Designing a minibinder for kinase-associated protein B

The target is kinase-associated protein B from Marinococcus.

Target sequence: MEQYRFPYKSGVYVGIPVKENPEQWLMEVQIVLEHPRQGDLHQPKKTNVPIFHERRALAEKEKIWVQKKAVKPLETVPDMTYKESLRQAFDAYEQELESKEDEFSQKSLKTLHAVKADYERQKLL

Starting binder, the first template: QDLFEQFNEVFEYLDKNGKSPAGYEYALKQVRRLAKKLSPEEGEDFLDQFFTYWRMILEEAEEQ

Structure prediction before any mutation:
């Protein structure tokens, strides 16, 4: 069964297609490659936005529609569980934000810590 | 004609041209024009997918 890399709301995932229509695939999530970014994705340098979005990674086996042309085959499948992938992706994003001093990164980090607490309550981290 | 088909055409264009500033700017202009024809929520979802996909393309290029 071929696995694919695909984007969703600033996160990047690996998974498999389980249904299709002419222009989109319904992708089932297997692992997280990149944790979703916090805040307004279109204006990432701005903190004064109507809603500074809090985003959690898609859950294991969650299904979402993705444009077919954004779905790419993956030559090497990462050998990790969903939980391991979430830890790795979360830690990489947290470290990225901690290395920056700008207002947007600081607000993103604060928002991400609320997400972290939720993952810990669910025993995903 | 079909908006979803047109978004796929922009993603295909971005795949070939998205590493250059001119190619990215053209693709972004097209995605914004198409997104305005959808509900605000749907338009924002496609813009999110566009920016995320572009980041994926740039990261693949850096692995060479």
């Amino acid at each position: 069964m071929e696995q694919y890399r695909f984007p969703y709301k600033s996160g990047v995932y690996v998974g498999i297609p389980v249904k299709e229509n002419p222009e989109q695939w319904l992708m089932e999530v297997q692992i997280v490659l990149e944790h979703p970014r916090q805040g307004d994705l279109h204006q990432p340098k701005k903190t004064n936005v109507p809603i500074f979005h809090e985003r959690r990674a898609l859950a294991e086996k969650e299904k979402i529609w993705v444009q077919k042309k954004a779905v790419k085959p993956l030559e090497t499948v990462p050998d990790m569980t969903y939980k391991e992938s979430l830890r790795q992706a979360f830690d990489a994003y947290e470290q990225e934000l901690e290395s920056k001093e700008d207002e947007f990164s600081q607000k993103s980090l604060k928002t991400l810590h609320a997400v972290k607490a939720d993952y810990e309550r669910q025993k995903l981290l | 004609q079909d908006l979803f088909e047109q978004f796929n055409e922009v993603f295909e264009y971005l795949d070939k041209n998205g590493k250059s500033p001119a190619g990215y700017e053209y693709a972004l202009k097209q995605v914004r024009r198409l997104a305005k024809k959808l509900s605000p929520e749907e338009g924002e979802d496609f813009l999110d997918q566009f920016f995320t996909y572009w980041r994926m393309i740039l990261e693949e290029a850096e692995e060479q």

Every structure and every effect on binding described here is computed rather than measured.

1. What happens with glycine in place of the binder's Asn8, which hydrogen-bonds to the target's Glu23, Gln67 and Lys69? Prediction: The variant is expected to bind worse, and the template stays. No reliable bound structure emerges. Glycine has no side chain to make those bonds and may also loosen helix 1.

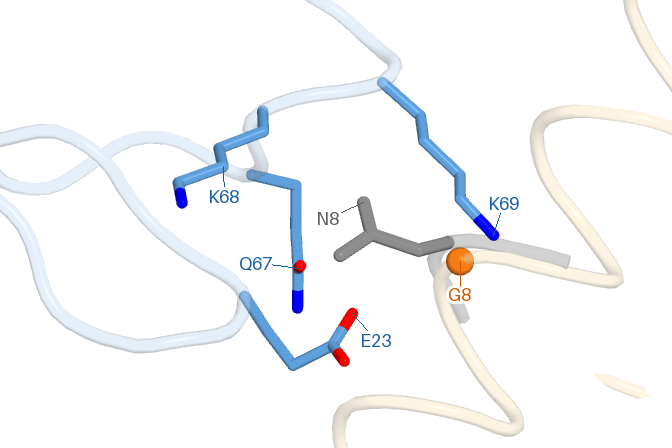
Glycine in place of Asn8 near target Glu23, Gln67 and Lys69, with the old side chain gray, the new residue orange and target residues blue. These views use one predicted model apiece and draw its polar contacts as dashes; some don't hold up in repeat predictions, and the text doesn't count them.

2. How does tyrosine fare in place of Met56, which reaches from helix 3 to the target's Arg5, Phe6, Pro7 and Val12? Prediction: It is predicted to be strongly deleterious and is dropped. The binder cannot be placed with confidence. A large, rigid ring probably does not fit where flexible methionine lies.

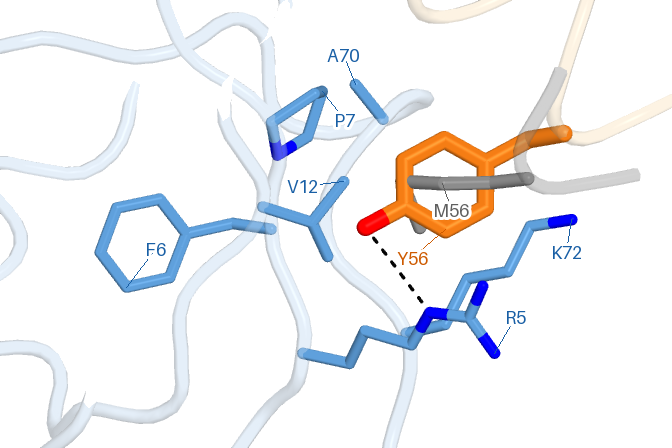
Tyrosine in place of Met56, with target Arg5, Phe6, Pro7 and Val12.

3. What about phenylalanine in place of Tyr53, a helix 3 residue that touches target Ala70 and Lys72 and hydrogen-bonds to the latter? Prediction: This is a far better predicted binder and becomes the template. The ring keeps both neighbors and adds target Pro7, while binder Gln49 shifts its hydrogen bond from the target's backbone at Gln67 to Pro7. Losing the hydroxyl may let the ring settle against a mostly nonpolar patch.

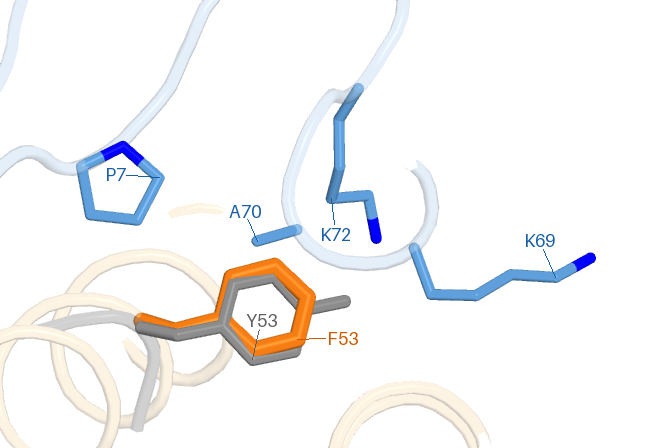
Phenylalanine in place of Tyr53, with target Pro7, Ala70 and Lys72.

4. What does methionine do in place of Phe53, whose ring rests on target Pro7, Ala70 and Lys72? Prediction: It is expected to hurt, so phenylalanine stays. Methionine reaches only Ala70 of the three, which suggests that the patch needs a broad ring as well as nonpolar character.

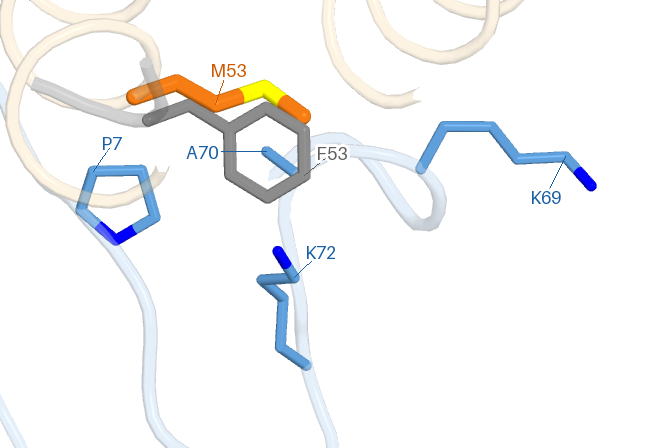
Methionine in place of Phe53, with target Pro7, Ala70 and Lys72.

5. What follows from aspartate in place of Glu44, which lies against target His42 early in helix 3? Prediction: The substitution is predicted to be neutral and is not kept. Aspartate still touches the histidine, and its backbone hydrogen-bonds to it. Side-chain length seems to matter little here.

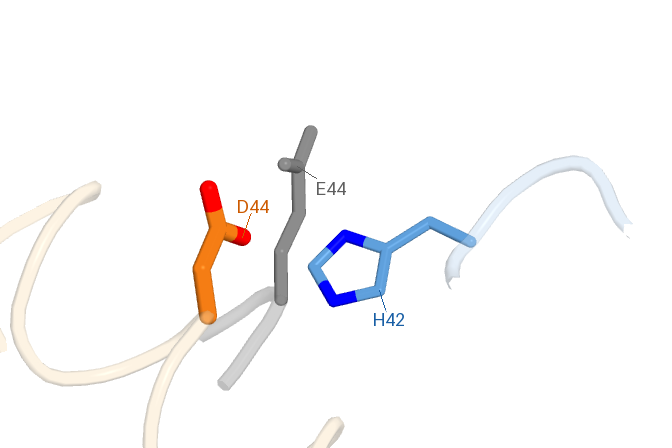
Aspartate in place of Glu44, with target His42.

6. How does valine do in place of Met56, the residue spanning target Arg5, Phe6, Pro7 and Val12? Prediction: The variant is predicted to bind worse, and methionine remains. Valine holds the target's Arg5 and Val12 but loses Phe6 and Pro7. Taken with the tyrosine variant, this suggests a site suited to a long, slender side chain.

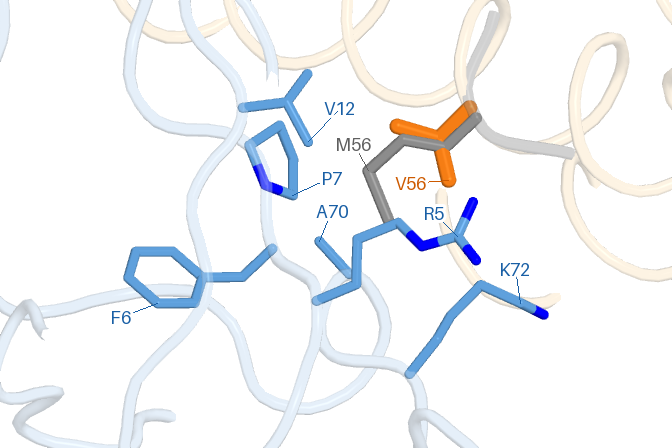
Valine in place of Met56, with target Arg5, Phe6, Pro7 and Val12.

7. What results from glutamine in place of Phe7, which grazes target Gln67, together with arginine in place of Glu59, which sits near the similarly negative target Glu34? Prediction: The pair is expected to help, and both enter the template. Binder Gln7 lies against target Gln67, and binder Arg59 forms a salt bridge with target Glu34. Turning repulsion into attraction is a plausible reason, though neither substitution is tested alone.

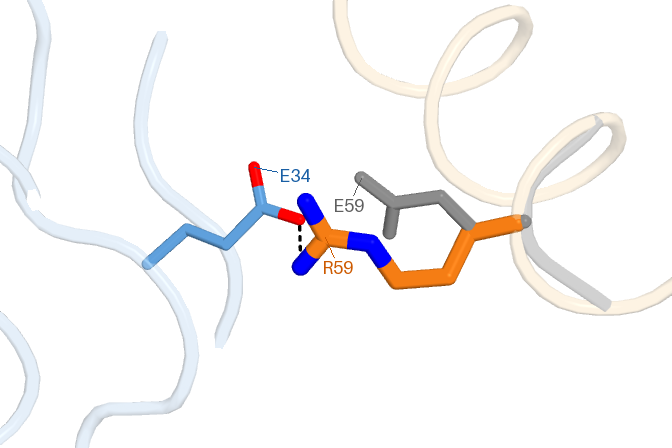
Arginine in place of Glu59, with target Glu34.

8. What about serine in place of Gln7, in helix 1 against target Gln67? Prediction: This is a poorer predicted binder, so glutamine stays. Serine hydrogen-bonds to the same target residue but no longer packs against it, and the bond apparently does not make up for the shorter side chain.

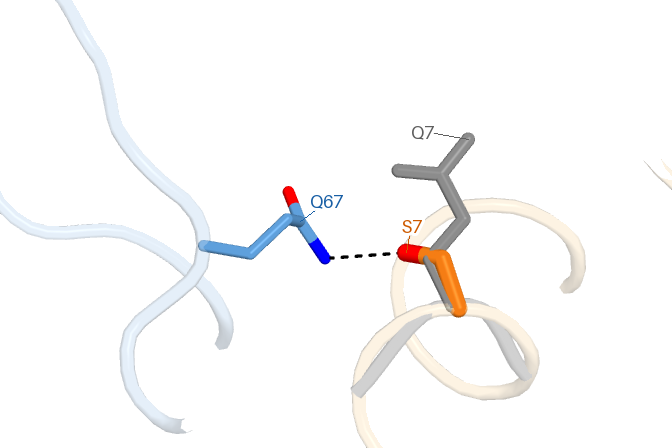
Serine in place of Gln7, with target Gln67.

9. What is the effect of lysine in place of Glu5, a helix 1 residue that touches target Glu23 despite their shared negative charge? Prediction: Computed binding is about the same, and the template is unchanged. Lysine keeps the contact and removes the like-charge pairing but forms no salt bridge. Water may screen the charges here.

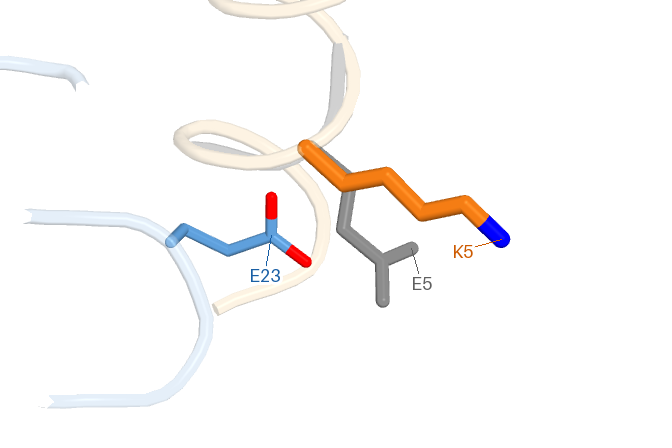
Lysine in place of Glu5, with target Glu23.

10. How does phenylalanine fare in place of Glu44, beside target His42? Prediction: It is predicted to be neutral, and glutamate stays. The ring also rests on the histidine, while binder Asp48 and Phe51 gain contacts with target Leu41. Very different side chains can evidently serve at this position.

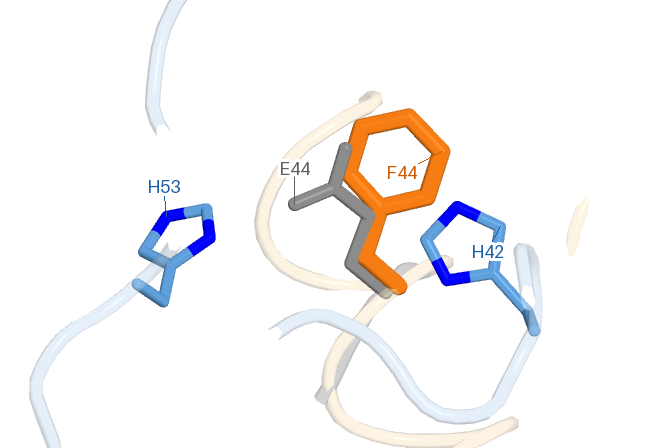
Phenylalanine in place of Glu44, with target His42 and His53.

11. What happens with alanine in place of Asp48 and isoleucine in place of Phe53? The aspartate touches target Lys9, hydrogen-bonds to target His42 and forms a salt bridge with the target's Arg55, while the ring covers target Pro7, Ala70 and Lys72. Prediction: The variant is inferior by the score and is set aside. Alanine touches only target Leu41, and isoleucine only target Gln67 and Ala70. The lost polar bonds, the lost ring or both could be responsible.

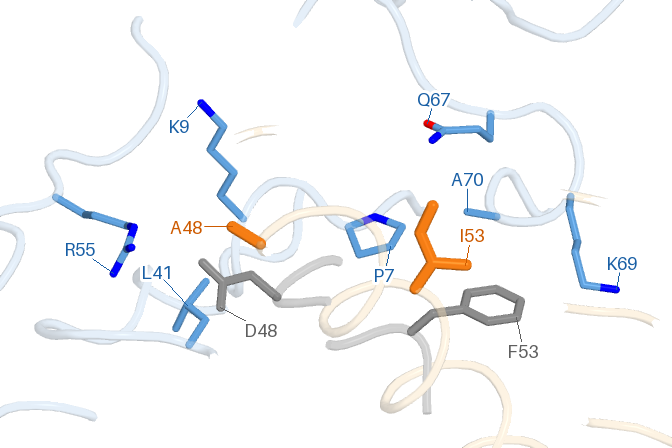
Isoleucine in place of Phe53 and alanine in place of Asp48, with target Pro7, Lys9, Leu41, Arg55, Gln67 and Ala70.

12. What does aspartate do in place of Thr52, which sits on target Pro7 and Ser10 and hydrogen-bonds to the backbone of target Lys9? Prediction: The variant is predicted to bind far worse and is dropped. Aspartate nevertheless touches the target's Pro7, Tyr8 and Lys9 and bonds to its backbone at Lys9 and Ser10. These contacts do not explain the result, but burying a charge may be costly.

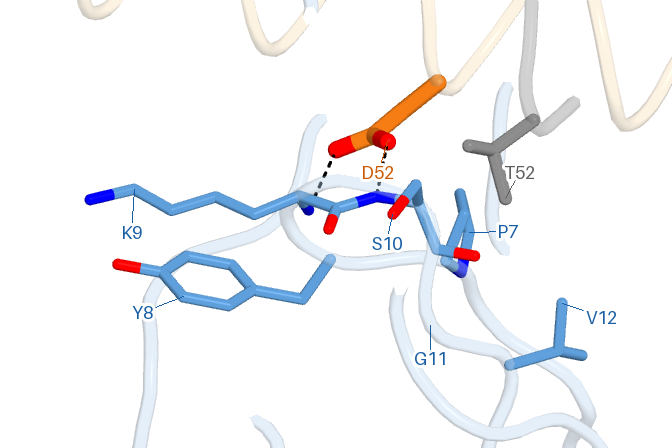
Aspartate in place of Thr52, with target Pro7, Tyr8, Lys9 and Ser10.

13. What about alanine in place of Val31, a helix 2 residue with no consistent target contact? Prediction: The substitution is predicted to be beneficial and joins the template. Alanine makes no lasting contact either, so any effect is presumably indirect. It suits helices better than valine and may adjust how they pack. Elsewhere, binder Gln49 and Thr52 gain hydrogen bonds to the target's backbone at Tyr8 and Ser10, while some contacts with target Lys9 disappear.

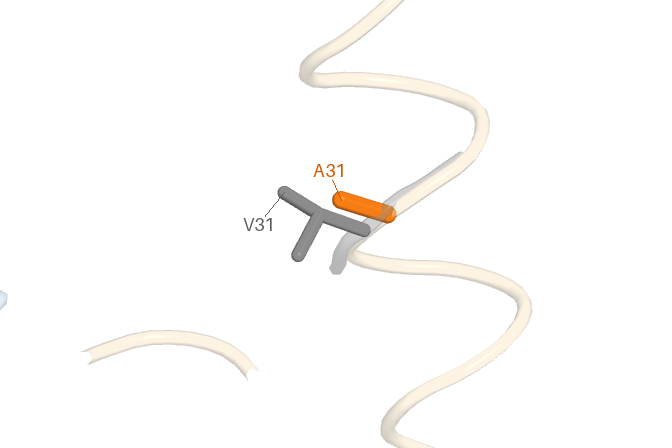
Alanine in place of Val31, with no target residue near enough to draw.

14. What follows from serine in place of Asp15 and valine in place of the binder's Arg55? The aspartate forms a salt bridge with target Lys72, and the arginine forms one with target Glu34 while bonding to the backbone of target Ser10. Prediction: The pair is expected to hurt greatly and is not kept. Serine only brushes target Lys72, and valine hardly reaches target Glu34. Losing both salt bridges is a likely cause, though their shares cannot be separated.

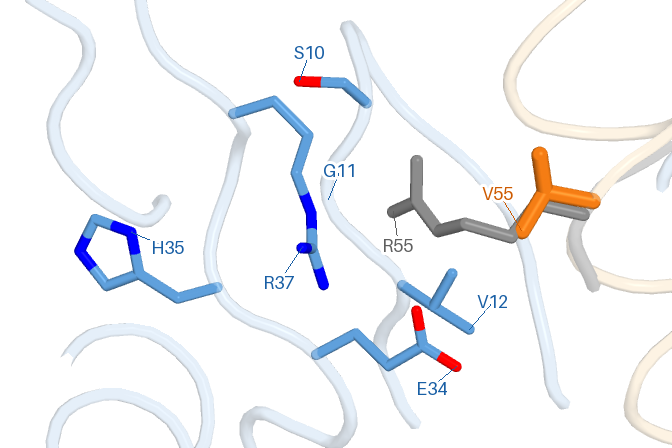
Valine in place of binder Arg55, with target Ser10, Glu34 and Arg37.

15. How does the binder fare with arginine in place of Glu5, next to target Glu23, and aspartate in place of Phe11, which lies across target Gln67, Lys69 and Ala70? Prediction: It is a far poorer predicted binder, and the template stands. The modelled complex is too uncertain to give contacts. Since position 5 tolerates lysine, suspicion falls on trading the ring for a small acid, but that substitution is not isolated.

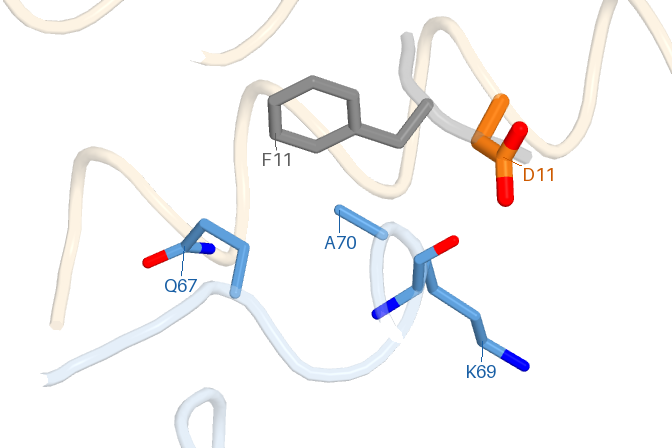
Aspartate in place of Phe11, overlaid on the template's pose, with target Gln67, Lys69 and Ala70.

16. What is the effect of tyrosine in place of Phe11, on that same stretch of target Gln67, Lys69 and Ala70? Prediction: The variant is expected to bind about equally well, so phenylalanine stays. Tyrosine touches the same residues, which suggests that the ring does the work and there is room for a hydroxyl.

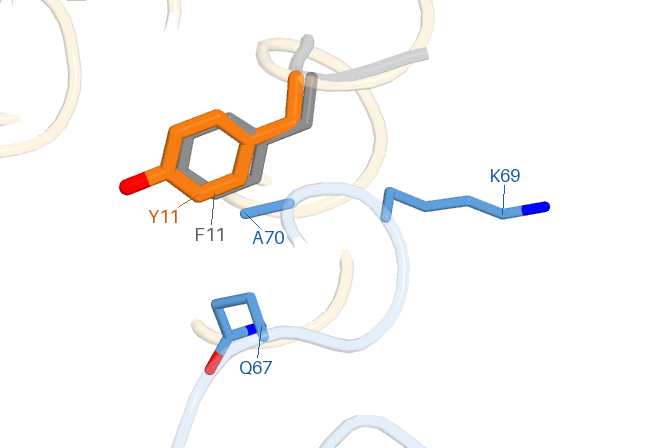
Tyrosine in place of Phe11, with target Gln67, Lys69 and Ala70.

17. What does leucine do in place of Phe4, which meets target Glu23, Gln24 and Gln67 near the start of helix 1? Prediction: It is predicted to be neutral and is not adopted. Leucine still touches the first two and keeps a hydrogen bond from its backbone to the third. A sizable nonpolar side chain appears sufficient.

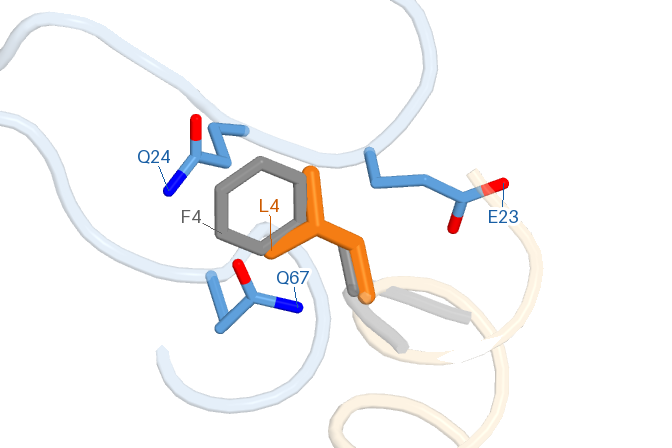
Leucine in place of Phe4, with target Glu23, Gln24 and Gln67.

18. What results from aspartate in place of Asn8 and isoleucine in place of Phe11? The asparagine hydrogen-bonds to target Glu23, Gln67, Lys68 and Lys69, and the ring spans target Gln67, Lys69 and Ala70. Prediction: The variant is far inferior by the score and is discarded. Aspartate bonds only to target Gln67, and both new residues pack only against target Lys69. Aspartate lacks asparagine's hydrogen-bond donor and isoleucine covers less surface, so either may contribute.

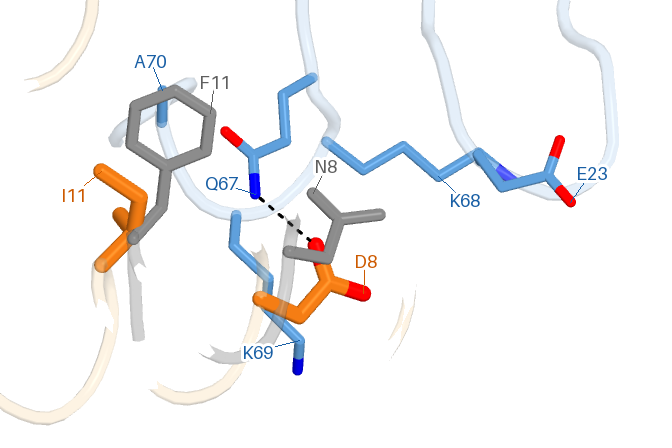
Aspartate in place of Asn8 and isoleucine in place of Phe11, with target Glu23 and Gln67 through Ala70.

19. What happens with arginine in place of both Glu44, which touches target His42, and Glu60, which forms a salt bridge with target Lys72? Prediction: The pair is predicted to be deleterious, and both glutamates stay. Binder Arg44 keeps its contact and adds a hydrogen bond to target His53, while binder Arg60 lies near the positive target Arg5 and Lys72. Given the tolerance at position 44, repulsion at 60 is the likelier cause, though it is not tested alone.

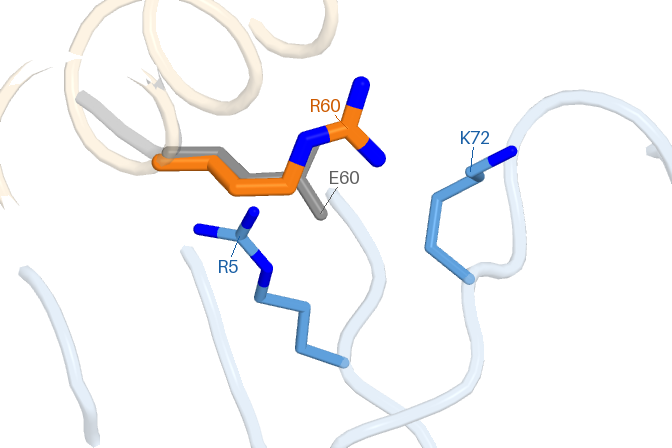
Arginine in place of Glu60, with target Arg5 and Lys72.

The best design overall is variant 13, which is predicted to bind far better than the start and has a confidently modelled interface. It carries glutamine in place of Phe7, alanine in place of Val31, phenylalanine in place of Tyr53 and arginine in place of Glu59.

Final sequence: QDLFEQQNEVFEYLDKNGKSPAGYEYALKQARRLAKKLSPEEGEDFLDQFFTFWRMILREAEEQ

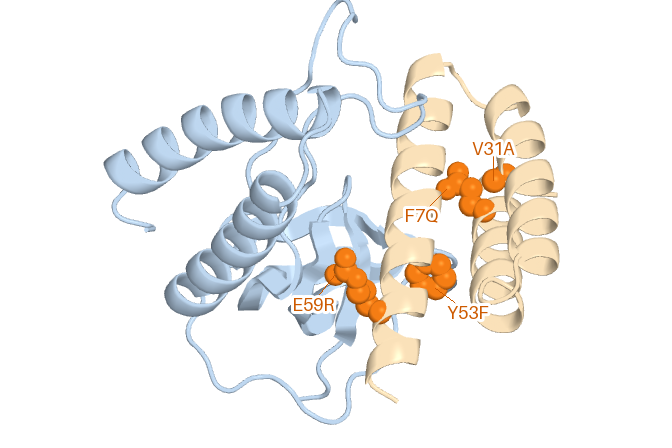
The final complex, with the target pale blue, the binder pale orange and the side chains that differ from the start as orange spheres.

What does this target want from a binder? On helix 3, the predictions favor a close, uncharged fit around target Pro7, with phenylalanine at 53, long and flexible methionine at 56, and threonine at 52. On helix 1, they favor asparagine at 8 to bond with the target's backbone, an aromatic ring at 11 across target Gln67, Lys69 and Ala70, and glutamine over serine at 7.

Around this center they favor complementary charges, although the evidence comes from paired substitutions: binder Arg55 and Arg59 face target Glu34, and binder Asp15 and Glu60 face target Lys72. Away from the interface, alanine is preferred to valine at 31. Binder positions 4, 5 and 44 tolerate the single substitutions tried.

The predictions argue against an acid at 52, tyrosine or valine at 56, tyrosine or methionine at 53, and glycine at 8. Less directly, they also warn against giving up the ring at 11, removing the polar contacts at 15, 48 and 55, or placing a positive charge beside target Arg5 and Lys72.